Q: What chemical problem does this site on the bacterial MmcQ-like protein pose for a nanobody?

A: Acidic side chains, an arginine and hydrophobic groups lie close together across helix, strand and loop. A binder has to cover the greasy parts without leaving buried charges unpaired. None of these nanobodies has been made or assayed, so every structure and outcome is a prediction.

Q: The target sequence is: MDIEEFRDYCLSLPLTEETTPFDETTLVYKIGGRMYACADMADFGWVAVKCDPDEALRLRERYPEVGEAWHFDKRHWNGIRTDGDLPEAFIREQIRNSYLLVVHRNVTPRSLRDEILRCIEKQGLSE

The starting nanobody, numbered sequentially along its chain, is: DVQLQASGGGSVQAGGSLRLSCVASQNLPIFTLVGWYRQVPGSQRERVALILGTVIKYAGSVEGRFTISRDNAKNSIYLQMNNLKPEDSAVYYCRASGRRSYWGQGTQVTVSS

Computed backbone of the complex, before any changes:
């Protein structure tokens, strides 16, 4: 997966917002004001995604391309190599799961979350 | 919606140069991904170069020979192609990508031996 494919996928998710809050090269993707994915567009070789803590540990044990996310809460965030042998579909699934996790667990108020969920149902989550 | 108009293609001898231009009908925000792509009939479209913010990337086959640039005041994207080779012959397309993706109509580049 390259930076263009990564960016295209994130921007396909309903109501996603692309920002550069830290510097000119760090892409942050948000839903309802909450971060769900992060990558460096100048040195693109990994993405940070949110993950359930137990699942995060299982993925790190299973896949050498999955590890701790540098500069993030290592309990809730995985780093995923984009330049290894992981199928693009696997990386997209991790991004999708992060997006949905953040919608369900972190987006407030409930009225905003329900609006986002309606958009997800209406449009379907595209790959 | 944004319209992209590509131009500057033509025929040139190997070792020659061409400059492609792509003009957008509207101002493109700075974080719009802009790029040049090429296609030979019967093949998949190949990315040649892109700009995203301050980041510029090239296909390995053109690095050192091609230069992508952007002039926001003129709503224009350029591809300077130097030391052209017969394998560079293709239809070249510009792209502007944000929430929506827009493509230019293409401009033919033909490089003779």
């Amino acid at each position: 997966m390259d930076i263009e494919e990564f960016r295209d996928y994130c921007l396909s998710l309903p109501l996603t917002e692309e920002t550069t809050p830290f510097d000119e090269t760090t892409l942050v993707y948000k839903i309802g004001g909450r971060m769900y994915a992060c990558a460096d567009m100048a040195d693109f070789g990994w993405v940070a995604v949110k993950c359930d803590p137990d699942e995060a540990l299982r993925l790190r044990e299973r896949y050498p391309e999955v590890g701790e996310a540098w500069h993030f809460d290592k309990r809730h965030w995985n780093g995923i190599r984009t330049d290894g042998d992981l199928p693009e579909a696997f990386i997209r699934e991790q991004i999708r799961n992060s997006y949905l996790l953040v919608v369900h667990r972190n987006v407030t108020p409930r009225s905003l979350r329900d609006e986002i969920l309606r958009c997800i149902e209406k449009q379907g989550l595209s790959e | 919606d944004v319209q992209l108009q590509a131009s500057g293609g033509g025929s040139v001898q190997a070792g020659g140069s061409l400059r492609l231009s792509c003009v957008a009908s509207q101002n493109l925000p700075i974080f719009t991904l802009v790029g040049w792509y090429r296609q030979v009939p019967g093949s998949q479209r190949e990315r040649v170069a892109l700009i995203l913010g301050t980041v510029i990337k090239y296909a390995g086959s053109v690095e050192g020979r091609f230069t992508i640039s952007r002039d926001n005041a003129k709503n224009s994207i350029y591809l300077q192609m130097n030391n052209l080779k017969p394998e560079d012959s293709a239809v070249y397309y510009c792209r502007a990508s944000g929430r929506r993706s827009y493509w230019g109509q293409g401009t033919q580049v033909t490089v003779s031996s």

What does valine in place of its Leu52 do?

A: The design ranks lower than the start. Neither has a reliably placed binding mode, so contacts cannot explain the effect of shortening this CDR2 side chain.

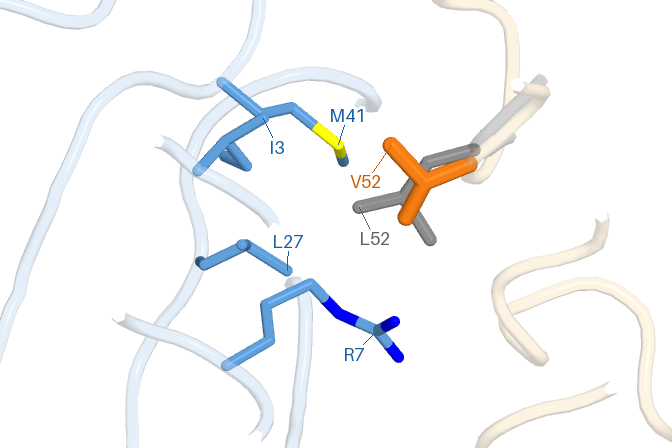
Valine in place of Leu52 near target Ile3, Arg7, Leu27 and Met41, with the old side chain gray, the new one orange and the target blue. Only one of the repeated predictions is pictured each time, with dashes for its possible hydrogen bonds; the text counts only contacts that most of the models share.

Q: And threonine in place of Arg95, in CDR3?

A: That also ranks lower. A long cation becomes a short, neutral group, and the docking remains uncertain.

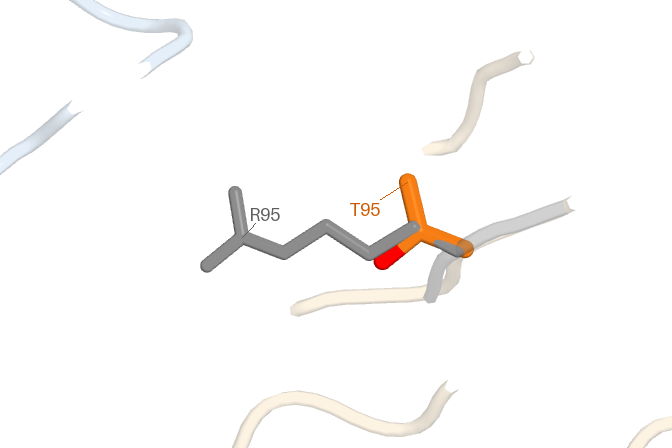
Threonine in place of Arg95, with no target residue near enough to draw.

Q: What about leucine in place of Val55 with tyrosine in place of Arg99?

A: The pair ranks lower. Added hydrophobic surface in CDR2 and CDR3 yields no dependable interface to interpret.

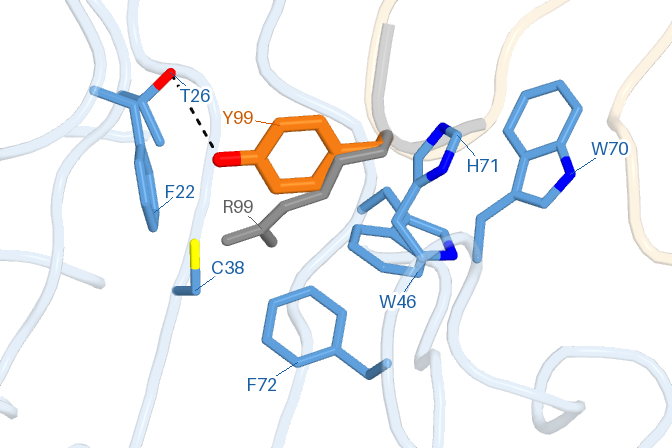
Tyrosine in place of Arg99, with target residues including Phe22, Trp46, Trp70 and Phe72.

Q: How does tryptophan in place of Lys57 fare?

A: It ranks lower than the start. Trading a flexible CDR2 amine for a broad ring leaves the placement unresolved.

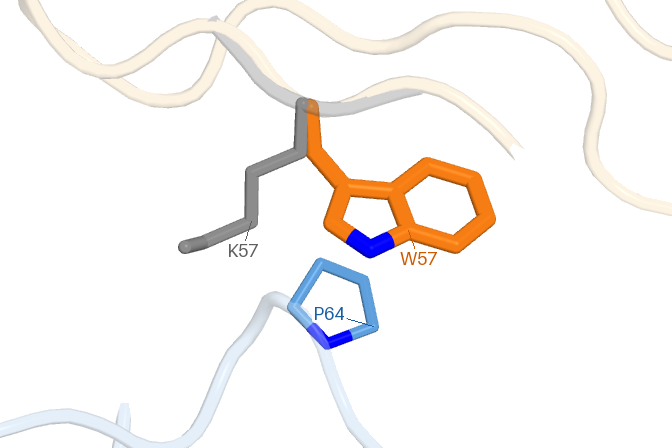
Tryptophan in place of Lys57, near target Pro64.

Q: And histidine in place of Leu33, in CDR1?

A: This design ranks lower. The side chain becomes more polar, but without a trustworthy complex the cause is unclear.

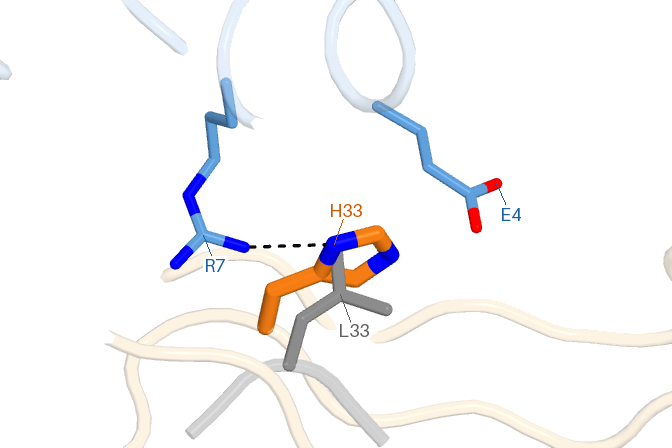
Histidine in place of Leu33, near target Glu4 and Arg7.

Q: What comes of lysine in place of Arg95 with isoleucine in place of Gly98?

A: The design ranks higher and becomes the current lead, carrying both mutations forward. A defined interface appears, where CDR3 grips a target helix: Lys95 forms a salt bridge with the target's Glu4, and the backbone of Ile98 hydrogen-bonds to the target's Arg7. Replacing glycine may stiffen the loop usefully, though neither mutation can be credited alone.

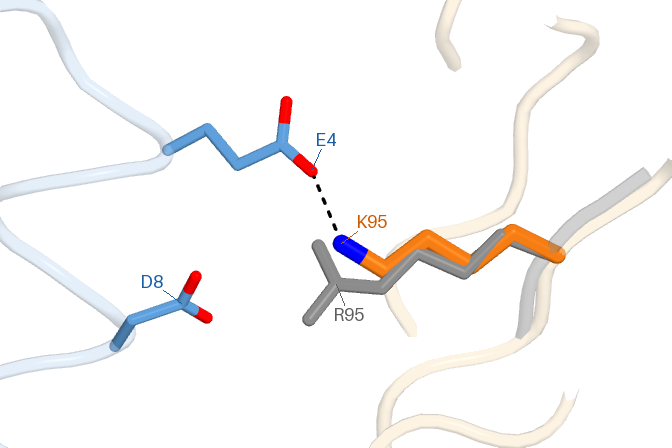
Lysine in place of Arg95, near target Glu4 and Asp8.

Q: On that design, what does phenylalanine in place of Gly53 do?

A: It ranks far lower. Gly53, in CDR2, makes no lasting contact with the target, and with the ring added the nanobody no longer docks convincingly. The old contacts do not reveal why.

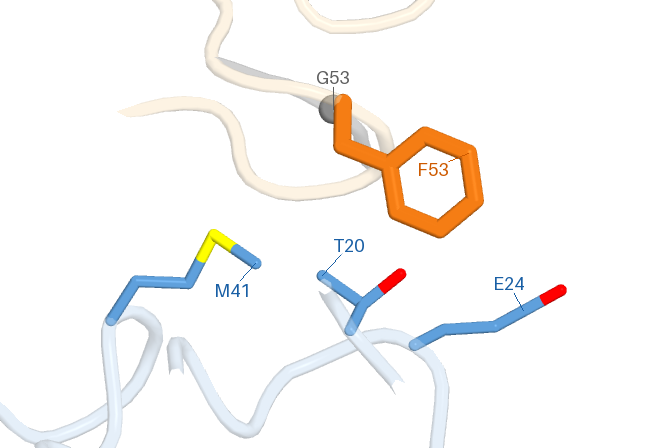
Phenylalanine in place of Gly53, near target Thr20, Glu24 and Met41.

Q: What about alanine in place of Lys57?

A: This ranks far lower than the current lead. Lys57 rests against the target's Ile3, and alanine leaves the binding mode in doubt. Lysine's long hydrocarbon stem may supply packing that a methyl group cannot.

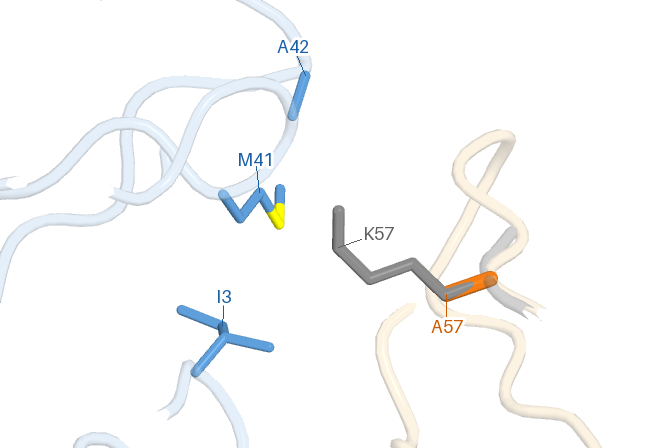
Alanine in place of Lys57, near target Ile3, Met41 and Ala42.

Q: And phenylalanine in place of Gly53 together with glutamate in place of Arg100?

A: Together they rank higher, and both pass into the current lead. Where glycine offered nothing, Phe53 lies against the target's Thr20, Glu24 and Met41. The binder's Thr54 and Lys57 gain hydrogen bonds to the target backbone at Glu24 and Met41, respectively.

Since the ring alone ranks far lower, its benefit depends on the CDR3 mutation. Neither Arg100 nor Glu100 keeps contact with the target, so that influence seems indirect, perhaps through loop shape or charge balance.

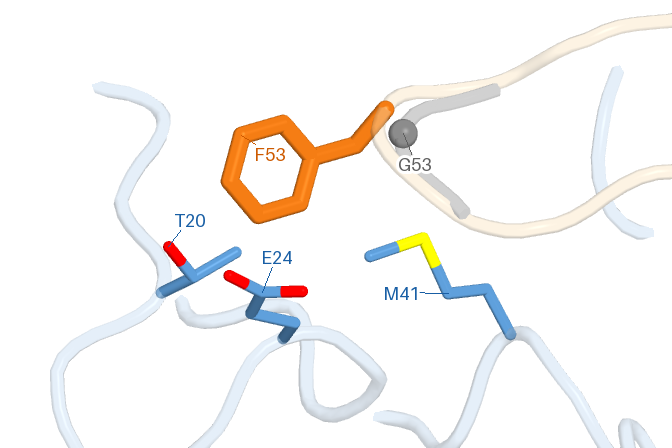
Phenylalanine in place of Gly53, with target Thr20, Glu24 and Met41.

Q: What happens with isoleucine in place of Leu33 and arginine in place of Phe53?

A: The design ranks far lower, and its docking becomes unreliable. Leu33 lies against the target's Glu4 and Arg7, while Phe53 covers the patch around Met41. Isoleucine branches closer to the backbone, and arginine puts a charge where a ring packs. Either could be responsible.

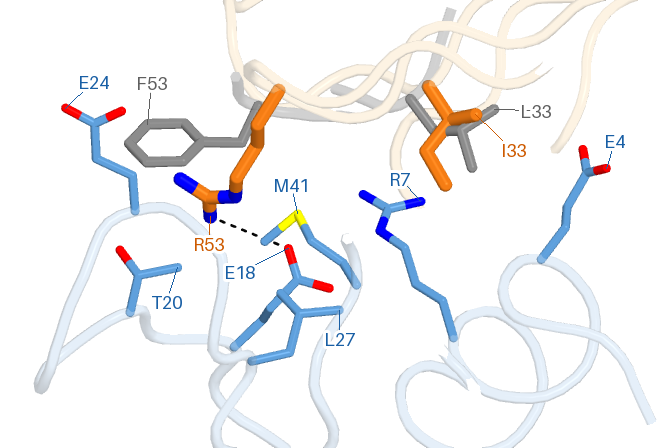
Isoleucine in place of Leu33 and arginine in place of Phe53, with target residues including Glu4, Arg7, Thr20 and Met41.

Q: And arginine in place of Lys95 with glycine in place of Glu100?

A: That combination ranks far lower, with no well-defined complex. Arginine keeps the positive charge, but its wider tip may not fit where Lys95 pairs with the target's Glu4. Removing Glu100 could matter as well, although it has no stable target contact.

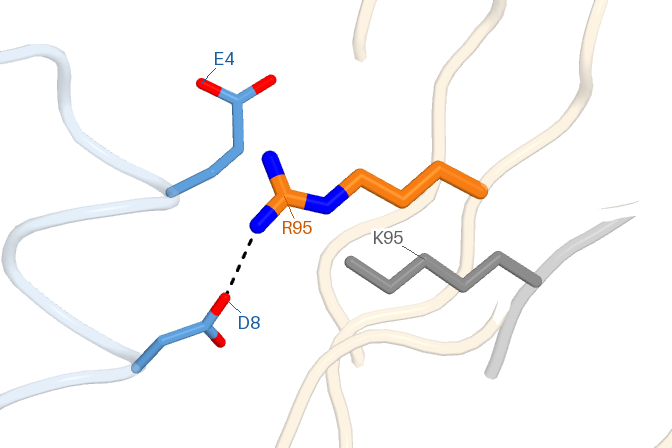
Arginine in place of Lys95, near target Glu4 and Asp8.

Q: How about glutamate in place of Leu52 with lysine in place of Ser97?

A: It ranks far lower, and the binding mode is lost. Leu52 nestles against the target's Arg7 and Met41, and Ser97 hydrogen-bonds to that arginine through both backbone and side chain. Glutamate may be costly to bury, while lysine would bring like charges together.

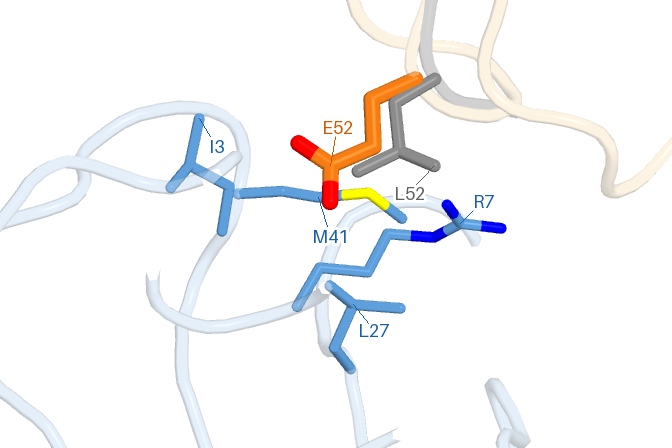
Glutamate in place of Leu52, near target Ile3, Arg7, Leu27 and Met41.

Q: What of phenylalanine in place of Leu50 with arginine in place of Lys57?

A: This CDR2 pair ranks lower. Leu50 only grazes the target's Glu4, and Phe50 merely brushes its Ile3. Arg57 packs against the target's Ala42 and keeps the hydrogen bond to its backbone, but gives up lysine's contacts with Ile3 and the Met41 backbone. The nanobody shifts, and its Ile98 loses the bond to Arg7, suggesting that bulk in one loop can disturb another's grip.

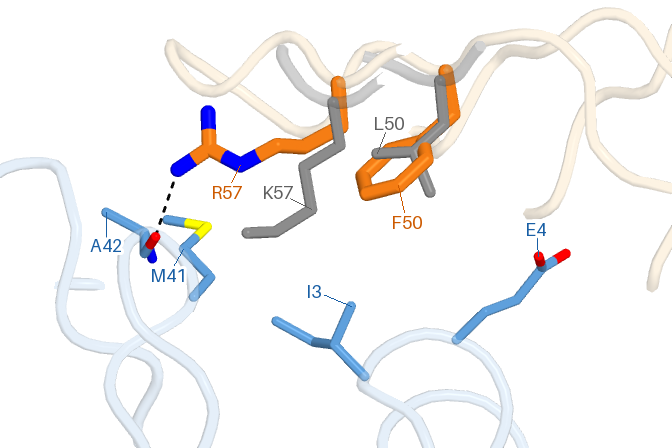
Phenylalanine in place of Leu50 and arginine in place of Lys57, near target Ile3, Glu4, Met41 and Ala42.

Q: And phenylalanine in place of Val55?

A: The mutation ranks lower. Both side chains touch the target's Met41 and Ala42, so the ring finds no new partner. Meanwhile the binder's Lys57 loses its packing with Ile3 and its hydrogen bonds to the target backbone, possibly through crowding.

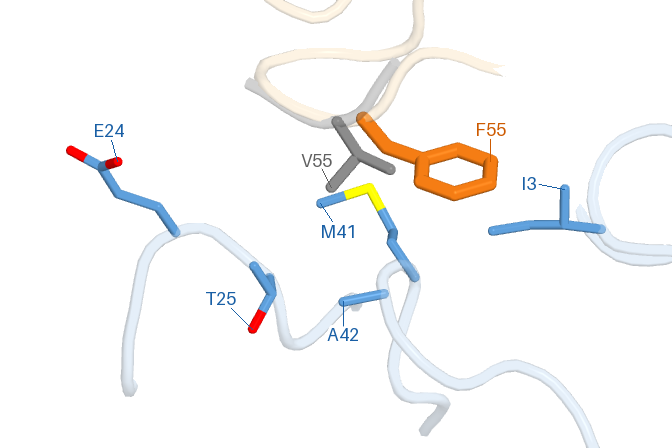
Phenylalanine in place of Val55, with target residues including Thr25, Met41 and Ala42.

Q: What about arginine in place of Lys95 with valine in place of Ser97?

A: The design ranks far lower and cannot be placed reliably. Valine lacks the hydroxyl that Ser97 offers the target's Arg7, and arginine alters the group that pairs with Glu4. Both designs restoring Arg95 fare poorly, but each carries another mutation, so the blame stays uncertain.

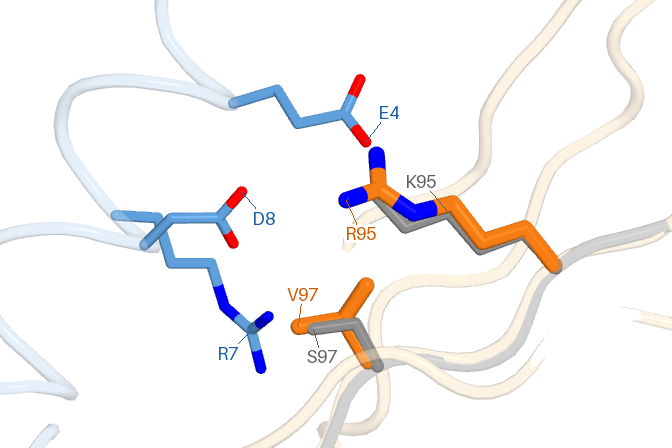
Arginine in place of Lys95 and valine in place of Ser97, near target Glu4, Arg7 and Asp8.

Q: How does asparagine in place of Thr54 compare?

A: It ranks about level, and the current lead keeps threonine. Thr54, in CDR2, packs against the target's Glu24 and hydrogen-bonds to its backbone, whereas Asn54 bonds to its side chain. The binder's Phe31 also lets go of the target's Thr20. One polar contact seems to stand in for another.

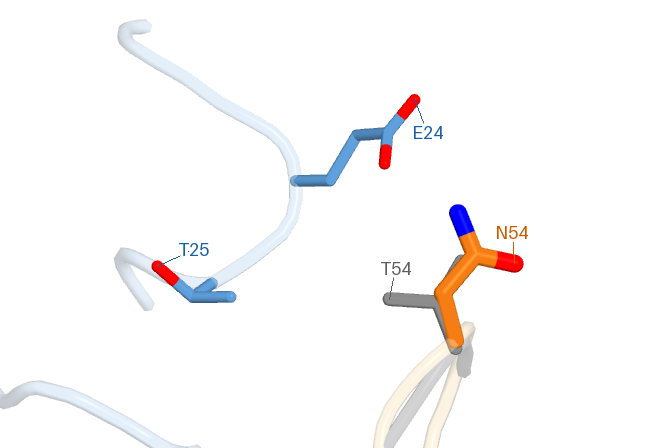
Asparagine in place of Thr54, near target Glu24 and Thr25.

Q: And serine in place of Pro29?

A: This ranks far higher and becomes the current lead. Neither residue holds a contact with the target, but removing proline's backbone constraint may let CDR1 settle differently. The binder's Thr32 gains hydrogen bonds to the target's Arg7 and Glu18, and Phe53 now reaches Glu18 too. In exchange, the binder's Phe31 loses its backbone bond to Arg7 and its packing with Thr20, and Thr54 loses its bond to the Glu24 backbone.

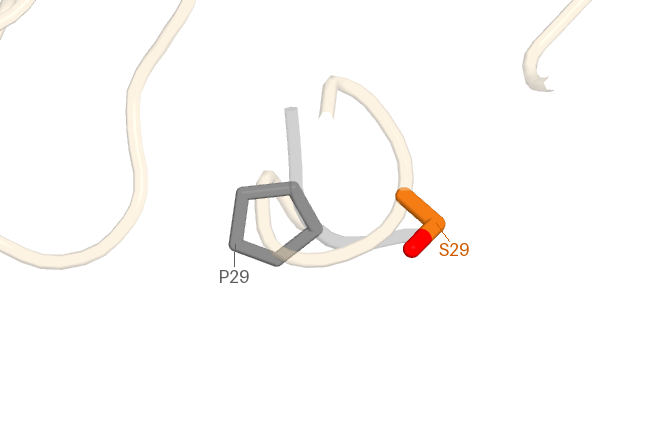
Serine in place of Pro29, with no target residue near enough to draw.

Q: What does arginine in place of Leu33 do?

A: It ranks far lower, leaving the docking unsettled. Leu33 fits against the target's Glu4 and Arg7. An arginine might pair with the first but would probably crowd and repel the second. Histidine's earlier result also fits a preference for a nonpolar side chain here.

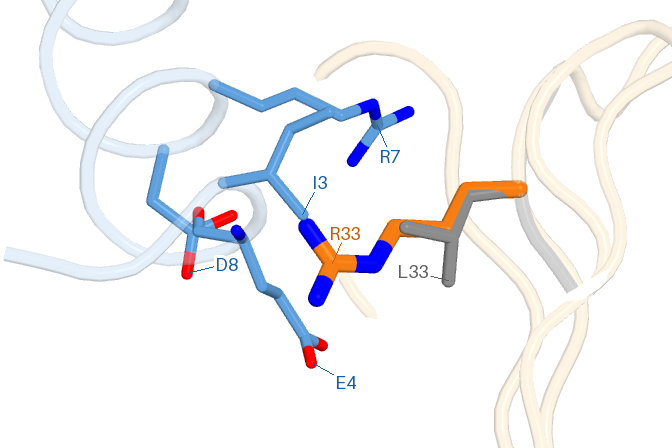
Arginine in place of Leu33, near target Ile3, Glu4, Arg7 and Asp8.

Q: And tyrosine in place of Lys57 with tryptophan in place of Ser97?

A: These rank far lower, with no credible binding mode. Lys57 hydrogen-bonds to the target's Met41 backbone, and Ser97 to its Arg7. Large rings probably cannot reproduce those bonds in the same space, though their separate effects are unknown.

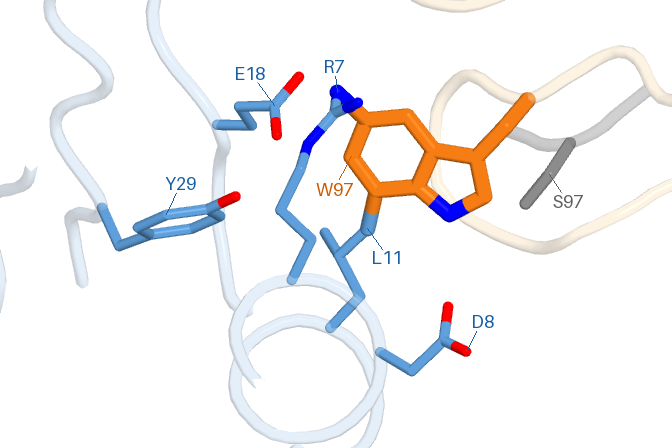
Tryptophan in place of Ser97, with target residues including Arg7, Leu11 and Glu18.

Q: Which design is best overall?

A: The one with serine in place of Pro29, phenylalanine in place of Gly53, lysine in place of Arg95, isoleucine in place of Gly98 and glutamate in place of Arg100. It ranks far higher than the start, and its interface is predicted with confidence.

Its sequence is: DVQLQASGGGSVQAGGSLRLSCVASQNLSIFTLVGWYRQVPGSQRERVALILFTVIKYAGSVEGRFTISRDNAKNSIYLQMNNLKPEDSAVYYCKASIRESYWGQGTQVTVSS

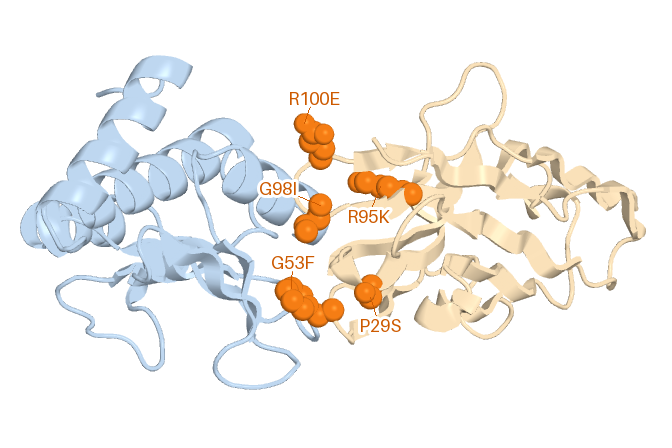
The whole complex, with the target pale blue, the binder pale orange and side chains that differ from the start as orange spheres.

Q: So what does this target want from a binder?

A: The predictions favor polar partners for its charged residues. The target's Glu4 takes a salt bridge from Lys95 and a hydrogen bond from framework Tyr37, while framework Arg47 pairs with both Asp2 and Glu4. The target's Arg7 is met by small hydroxyl-bearing residues, Thr32 and Ser97, and by the CDR3 backbone at Ser97 and Ile98.

Nonpolar side chains supply the packing: the binder's Leu33 against Glu4 and Arg7, Leu52 against Ile3, Arg7 and Met41, and Val55 against Thr25 and Met41. Its Phe53 spans the target's Glu18, Thr19, Thr20, Leu27 and Met41. Long, flexible side chains reach the target backbone, Lys57 at Met41 and Arg99 at Leu11 and Thr16.

Away from the contacts, the predictions favor serine over proline at binder position 29, and Glu100 alongside Phe53. They disfavor a positive charge at 33, a bulky ring at 55 and replacement of Lys57. Less certainly, since those mutations come in pairs, they also disfavor charges at 52 or 53, arginine at 95 and anything larger than serine at 97.